# Mutating a nanobody against a diguanylate cyclase

The target was a diguanylate cyclase from Desulfobacter hydrogenophilus.

Target sequence: MAAGYLPVTLFRHETAGYALHFLNLTKRYGEKVCVLMLDIDKFKDVNDTFGHDCGDAVLTQLCSLVSKKLRRVDVFGRWGGEEFIVICPGTSLENGVKVAESLRSKVEAHSFTPVPQVTVSLGVSAFHKNDHAYCDALKRADVALYESKRTGRNRVSSRCDEKKIN

Starting nanobody, numbered sequentially along the chain: QVQLVESGGGLVQAGGSLRLSCTASGYTFGIILMAWYRQAPGKERELVAAILNDVYTIYADSVKGRFTISRDNTKNTVSLQMDSLKPEDTAVYYCNAERLDLRQLTITIFWGQGTQVTVSS

A model of the two together, with the target as the first chain:
Amino acid sequence: MAAGYLPVTLFRHETAGYALHFLNLTKRYGEKVCVLMLDIDKFKDVNDTFGHDCGDAVLTQLCSLVSKKLRRVDVFGRWGGEEFIVICPGTSLENGVKVAESLRSKVEAHSFTPVPQVTVSLGVSAFHKNDHAYCDALKRADVALYESKRTGRNRVSSRCDEKKIN
Amino acid sequence: QVQLVESGGGLVQAGGSLRLSCTASGYTFGIILMAWYRQAPGKERELVAAILNDVYTIYADSVKGRFTISRDNTKNTVSLQMDSLKPEDTAVYYCNAERLDLRQLTITIFWGQGTQVTVSS
Repeated sequence: MAAGYLPVTLFRHETAGYALHFLNLTKRYGEKVCVLMLDIDKFKDVNDTFGHDCGDAVLTQLCSLVSKKLRRVDVFGRWGGEEFIVICPGTSLENGVKVAESLRSKVEAHSFTPVPQVTVSLGVSAFHKNDHAYCDALKRADVALYESKRTGRNRVSSRCDEKKIN
Repeated sequence: QVQLVESGGGLVQAGGSLRLSCTASGYTFGIILMAWYRQAPGKERELVAAILNDVYTIYADSVKGRFTISRDNTKNTVSLQMDSLKPEDTAVYYCNAERLDLRQLTITIFWGQGTQVTVSS
């Protein structure tokens, strides 16, 4: 793989393409598809304290942990420097939160060499048939991710379409 | 720019089986979904089964447990094994492929010409 130290993950553009396709599955067939945004907590501090080689090792180990937890049909892509997206077809928002919490817990418990502990914050959403574009679900997940960071990090938050409740 | 060629249709008695095959040729890079649709006389075209890559499948309720979709990604071939066929399965079956264009973030849809399946009682 051309990415060097990282396990195979999709680039942002490829991940966006899959997100577009999964939105179409939701719209045409009513498939439940959830989206997770994952960000490494205080990753700049890891780089500043342990150096970029150690930061790269954290990224590689994180990608390995996440990939091993995911199904073959799940999409795992790098969205930014320390920000990742997971897309899970056939998965409700509720079950997506459970997947996200499982990932959070596994990362928290892992001993990152040489960094003593790394945590992640996650935001969860789902595609909705009324979404205008694939990025609508990503925006909801991003809002949830921001809430996780704002409320203390190392946690999962979700965002659903509360407007449809009434 | 993508050609879809179906084969395997025909006449079969109720309770029988058929296997449809469809091969994509031409510029096939980026085909991420292949599917079978069918259209009976006087009805709208409807999804029968779809497969993303070679593992994630979707089936219409009317065919679950009787039909199996499979895909060989290396040959861009999709197959539909149809077992326990009923007269209501009679239709023209169309191969479908969706290609993702990563530069434009668009999906282009291709259709085959269709193959007739007739189930007699």

All structures and outcomes here were computed, and none was measured experimentally.

## 1. Ile32→Leu/Tyr56→Glu

The starting nanobody was the first template. Its Ile32 rested on target His21, while Tyr56 touched target Val73 and Pro89 and hydrogen-bonded to Glu31 and the Gly90 backbone. Predicted affinity fell sharply. No reliable complex emerged, but swapping a well-connected ring for a carboxylate near target Glu31 was a plausible cause.

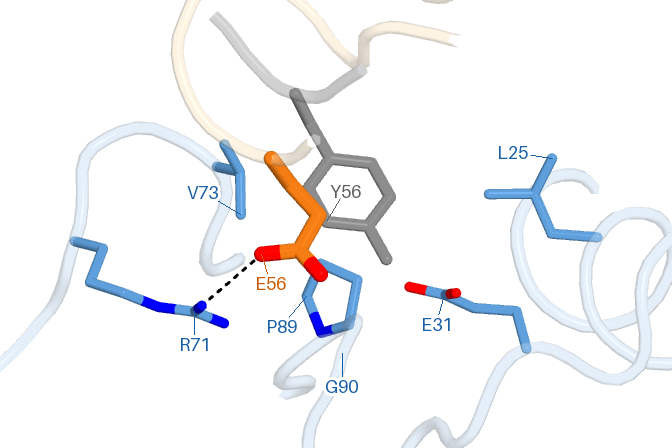
Tyr56→Glu, with the old side chain in gray, the new one in orange, and target residues including Glu31, Val73 and Pro89 in blue. The close-ups each come from a single predicted structure, whose polar contacts are dashed; the text follows the consensus of the predictions, so the two can differ.

## 2. Asp54→Ile/Ile107→Asn

Binder Asp54 formed a salt bridge with target Arg72, and Ile107 lay against target Leu20 and His21. The variant underperformed badly in silico. Its binding mode was uncertain, and either the lost charge or the lost hydrophobic surface could have mattered.

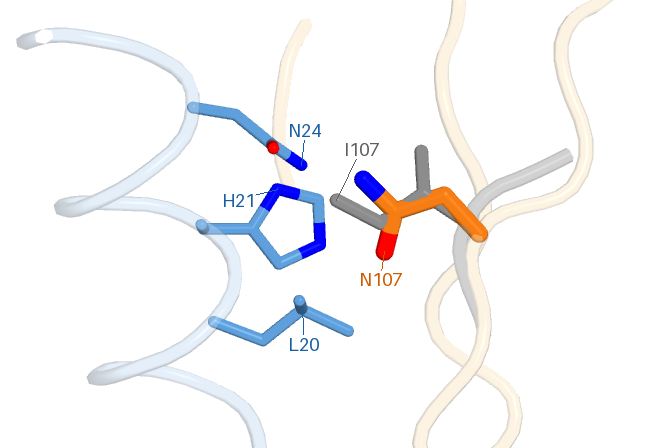
Ile107→Asn beside target Leu20, His21 and Asn24.

## 3. Ile32→Leu/Ile107→Val

Both isoleucines contacted target His21, and Ile107 also reached Leu20. Predicted affinity was essentially unchanged, so the template stayed. Leu32 kept the His21 contact and Val107 retained only Leu20, suggesting some tolerance for similar aliphatic side chains.

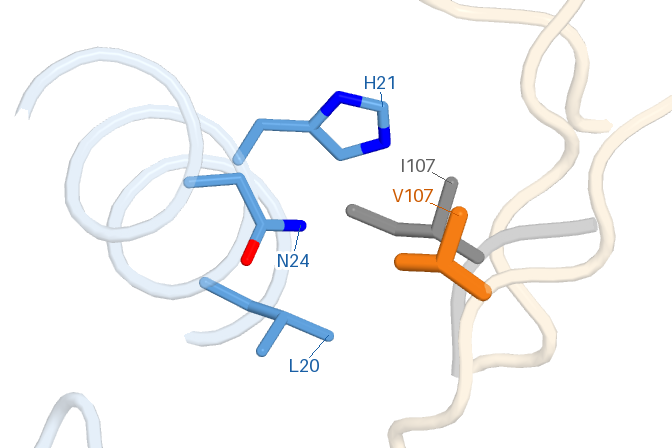
Ile107→Val with target Leu20, His21 and Asn24.

## 4. Val55→Asp/Glu98→Thr

Val55 in CDR2 leaned on target Arg72 and Val73, and Glu98 in CDR3 paired with target Arg28. This variant was expected to be a much weaker binder. It could not be placed reliably, and losing either the salt bridge or the nonpolar contact may have hurt.

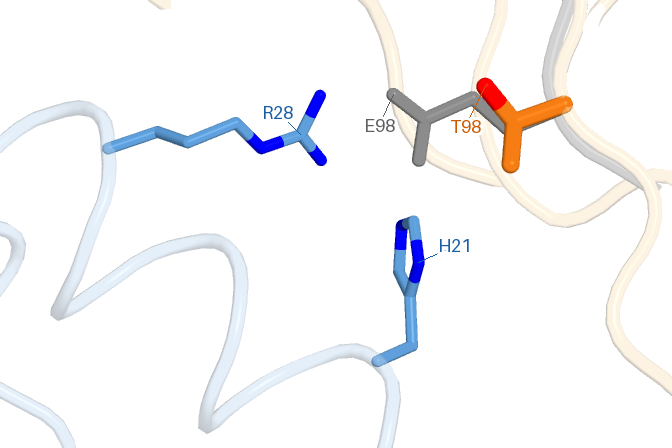
Glu98→Thr overlaid on the template's pose, near target His21 and Arg28.

## 5. Tyr56→His/Leu105→Tyr

Tyr56 hydrogen-bonded to target Glu31 and Gly90, while Leu105 sat among target His13, Ala16 and Tyr134. Predicted affinity was far lower, with no dependable structure. Histidine may have been too short for those bonds, or tyrosine too bulky for the leucine's site.

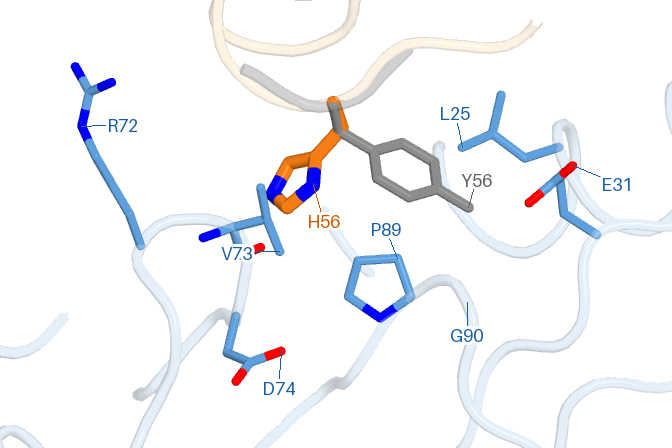
Tyr56→His overlaid on the template's pose, near target Glu31, Val73, Pro89 and Gly90.

## 6. Leu33→Val/Ile107→Val

Leu33 in CDR1 touched target His21, and Ile107 touched Leu20 and His21. Predicted affinity fell steeply, and the geometry was unresolved. Since Val107 had been tolerated in variant 3, the shorter, β-branched Val33 was the likelier cause, although it was never tried alone.

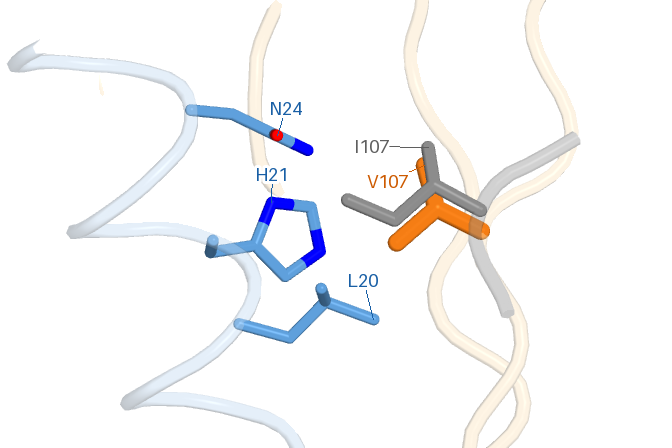
Ile107→Val next to target Leu20, His21 and Asn24.

## 7. Asp54→Trp/Glu98→Gln

These two binder acids formed salt bridges with target Arg72 and Arg28, respectively. In silico, the variant greatly underperformed the template. No trustworthy contacts could be read, but neutralizing Glu98, adding bulk at position 54, or both may have been responsible.

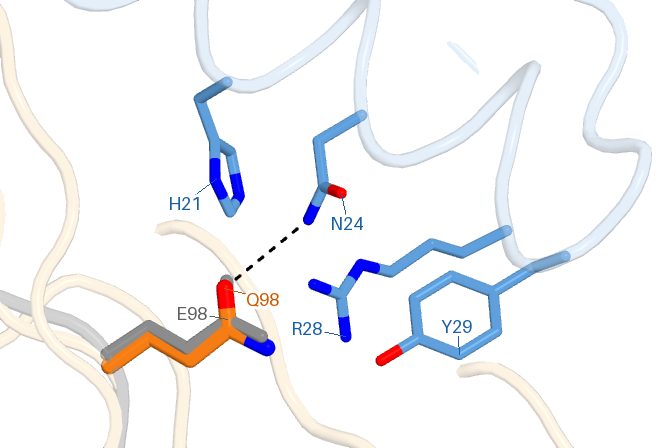
Glu98→Gln among target His21, Asn24, Arg28 and Tyr29.

## 8. Ile107→Tyr

Only Ile107, which lay on the target helix at Leu20 and His21, was mutated. Predicted affinity was lower. The complex was poorly defined, but a large aromatic ring probably fitted this spot less well than isoleucine or valine.

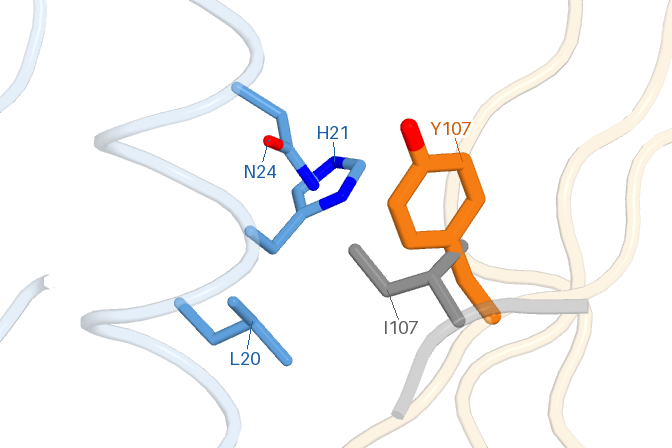
Ile107→Tyr beside target Leu20, His21 and Asn24.

## 9. Leu52→Met/Glu98→Ile

Leu52 contacted target Phe22, and Glu98 paired with target Arg28. The result was expected to be a far weaker binder and had no settled orientation. All three variants lacking Glu98 had now fared badly, hinting that its charge mattered, though each carried a second mutation.

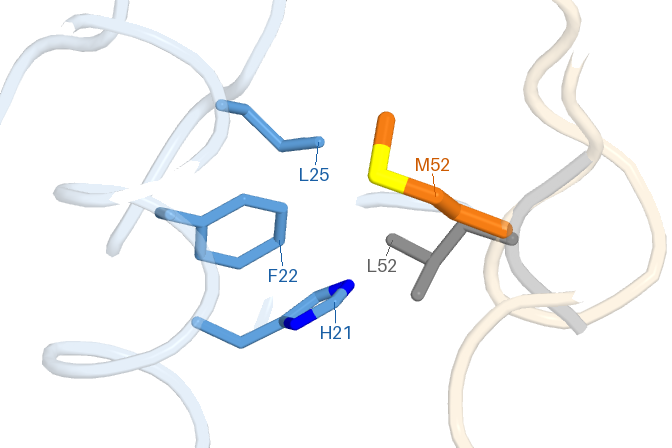
Leu52→Met overlaid on the template's pose, with target His21, Phe22 and Leu25.

## 10. Leu105→Thr

Leu105 in CDR3 nestled against target His13, Ala16 and Tyr134. Replacing it lowered predicted affinity. The model was inconclusive about new contacts, but a smaller, more polar threonine presumably covered this patch less well.

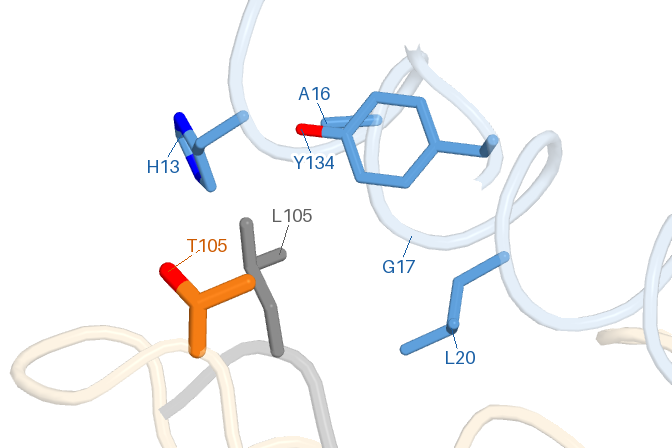
Leu105→Thr amid target His13, Ala16, Leu20 and Tyr134.

## 11. Arg103→His/Ile107→Tyr

Arg103 only grazed target His13, whereas Ile107 rested on Leu20 and His21. The pair underperformed in silico and gave no reliable complex. Tyr107 alone had done likewise, so it may have accounted for the loss, and His103 offered no evident rescue.

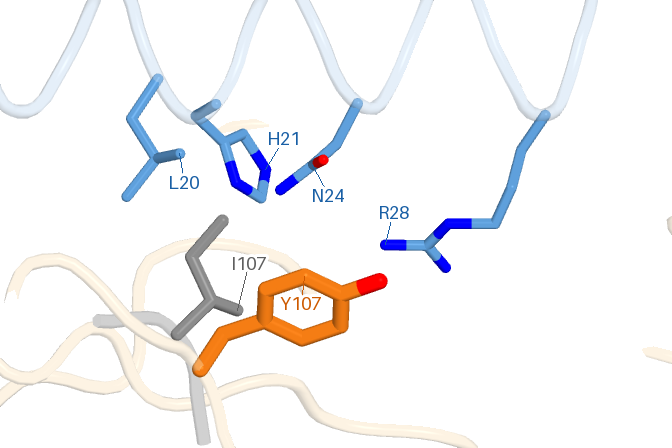
Ile107→Tyr with target Leu20, His21, Asn24 and Arg28.

## 12. Asn53→Tyr/Ile109→Glu

Asn53 in CDR2 brushed target Tyr18, and Ile109 in CDR3 had no consistent partner. Predicted affinity rose, and this variant became the template.

Tyr53 lay against target Val73, while Glu109 formed a salt bridge with target Arg28, which also gained a hydrogen bond from framework Tyr37. Binder Leu33 and Leu52 picked up target Tyr29 and Val73, respectively, while binder Val55, Tyr56 and Leu105 eased off Val73, Pro89 and Tyr134. Putting two nearly idle positions to work probably outweighed those losses, though their contributions could not be separated.

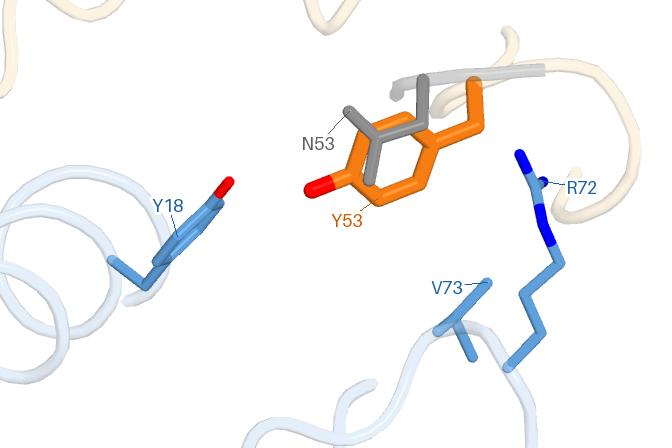
Asn53→Tyr near target Tyr18, Arg72 and Val73.

## 13. Asp54→Ala/Val55→Gly

In the new template, Asp54 still paired with target Arg72, and Val55 only skimmed Val73. The variant outperformed that template in silico, and both mutations were carried forward.

Ala54 gave up the salt bridge and settled on target Val73, while Gly55 remained marginal. Binder Leu52 and Ile58 reached target Leu25, and Tyr56 regained Pro89. Meanwhile, Leu52 left target Val73, Leu102 left Tyr18, and Glu98 lost a hydrogen bond to His21. Smaller residues and glycine's backbone freedom may have let CDR2 seat more snugly.

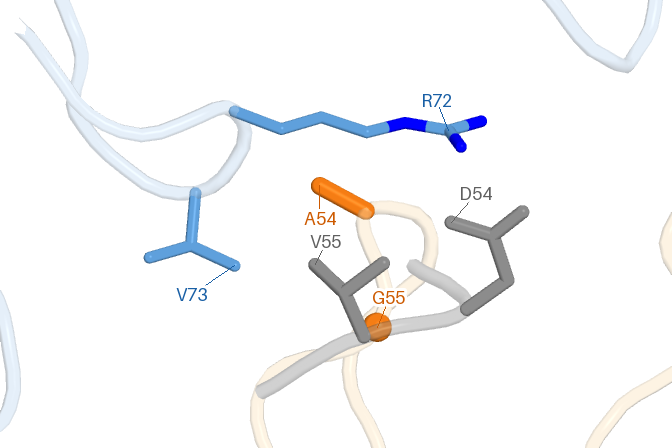
Asp54→Ala/Val55→Gly by target Arg72 and Val73, with the previous binder overlaid on the new pose.

## 14. Gly55→Arg

Gly55 made only glancing contact with target Val73. With arginine there, predicted affinity was much lower. Arg55 sat close to target Arg72, and repulsion between them probably shifted the loop: Ala54 lost target Val73, and Leu52 and Ile58 lost Leu25. New contacts from Tyr53 to target Tyr18 and from Glu98 to His21 evidently did not compensate.

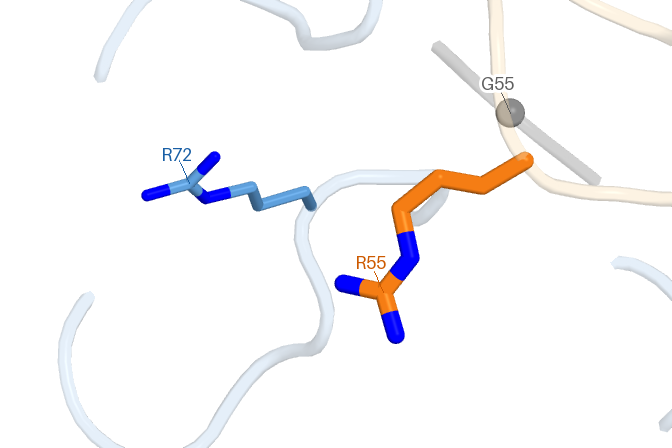
Gly55→Arg beside target Arg72.

## 15. Tyr56→Trp/Ile58→Gln

Tyr56 touched target Val73 and Pro89 and hydrogen-bonded to Glu31 and Gly90, while Ile58 covered target Leu25, Tyr29 and Glu31. A large fall in predicted affinity followed, with no clear binding mode. Tryptophan lacks tyrosine's hydroxyl and glutamine is polar, so either could have disrupted this patch.

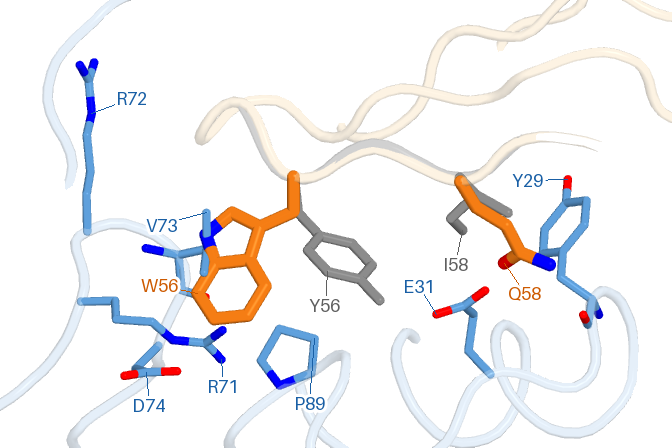
Tyr56→Trp/Ile58→Gln overlaid on the template's pose, near target Tyr29, Glu31, Val73 and Pro89.

## 16. Ile58→Asn/Leu100→Val

Ile58 lay across target Leu25, Tyr29 and Glu31, and Leu100 sat over target Gly17. This variant was expected to be a much weaker binder. Its placement was uncertain, but both mutations removed nonpolar surface that probably helped fill the interface.

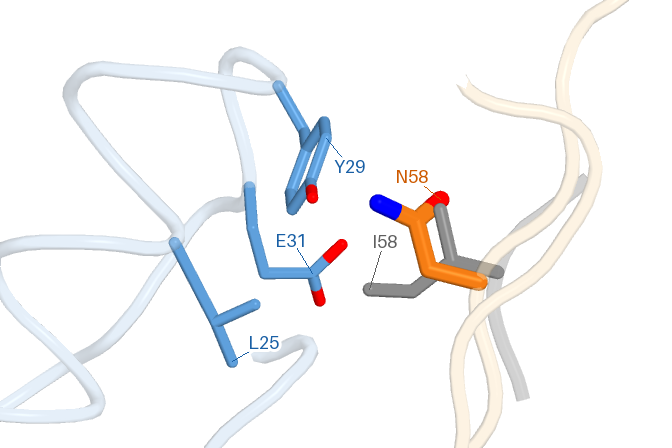
Ile58→Asn with target Leu25, Tyr29 and Glu31.

## 17. Leu52→Asp

In the template, Leu52 contacted target His21, Phe22 and Leu25. Predicted affinity rose sharply, and the mutation was kept.

Asp52 stayed against target His21 and hydrogen-bonded to it. Binder Leu33 and Tyr56 took over contact with target Leu25, while Glu98 lost a hydrogen bond to Tyr29. The likely benefit was a polar partner for the histidine ring, with neighboring side chains replacing some of the leucine's packing.

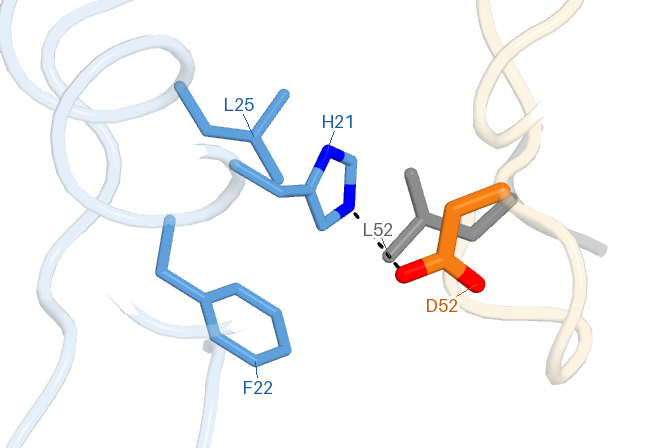
Leu52→Asp next to target His21, Phe22 and Leu25.

## The resulting design and what the target favored

Variant 17 was the best overall, carrying Leu52→Asp/Asn53→Tyr/Asp54→Ala/Val55→Gly/Ile109→Glu. Its predicted affinity was far higher than the starting nanobody's, and its interface was modelled with confidence.

Final sequence: QVQLVESGGGLVQAGGSLRLSCTASGYTFGIILMAWYRQAPGKERELVAAIDYAGYTIYADSVKGRFTISRDNTKNTVSLQMDSLKPEDTAVYYCNAERLDLRQLTITEFWGQGTQVTVSS

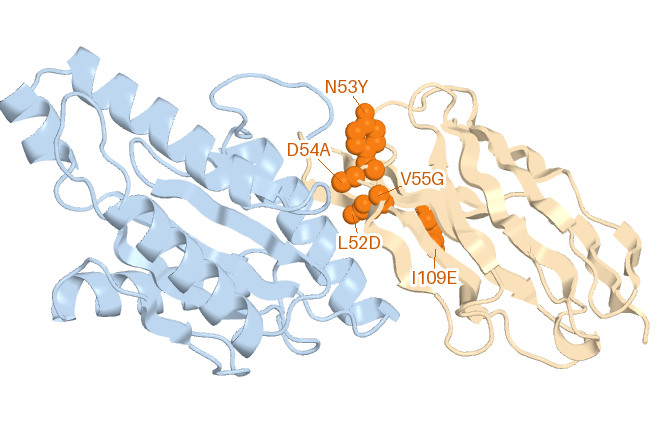
The final complex, with the target in pale blue, the binder in pale orange and the mutated side chains as orange spheres.

The predictions favored aliphatic side chains along the target's helical face: binder Ile32 on Tyr18 and His21, Leu33 on His21 and Leu25, Leu47 and Ile58 on Tyr29, and Leu100, Leu102, Leu105 and Ile107 along the stretch from Glu14 to Asn24. They also favored matched polar partners, with binder Asp52 at His21, Glu98 and Glu109 at Arg28, and Tyr37 at Arg28 and Tyr29. In CDR2, the preferred arrangement kept Tyr56 bridging target Glu31 and Gly90 and had small residues at 54 and 55, where the Ala54 backbone ultimately hydrogen-bonded to target Arg72.

The clearest things to avoid, according to the predictions, were arginine at binder position 55, threonine at 105 and tyrosine at 107. Replacing Leu33, Tyr56, Ile58 or Glu98 also looked unfavorable, although that evidence came only from paired mutations.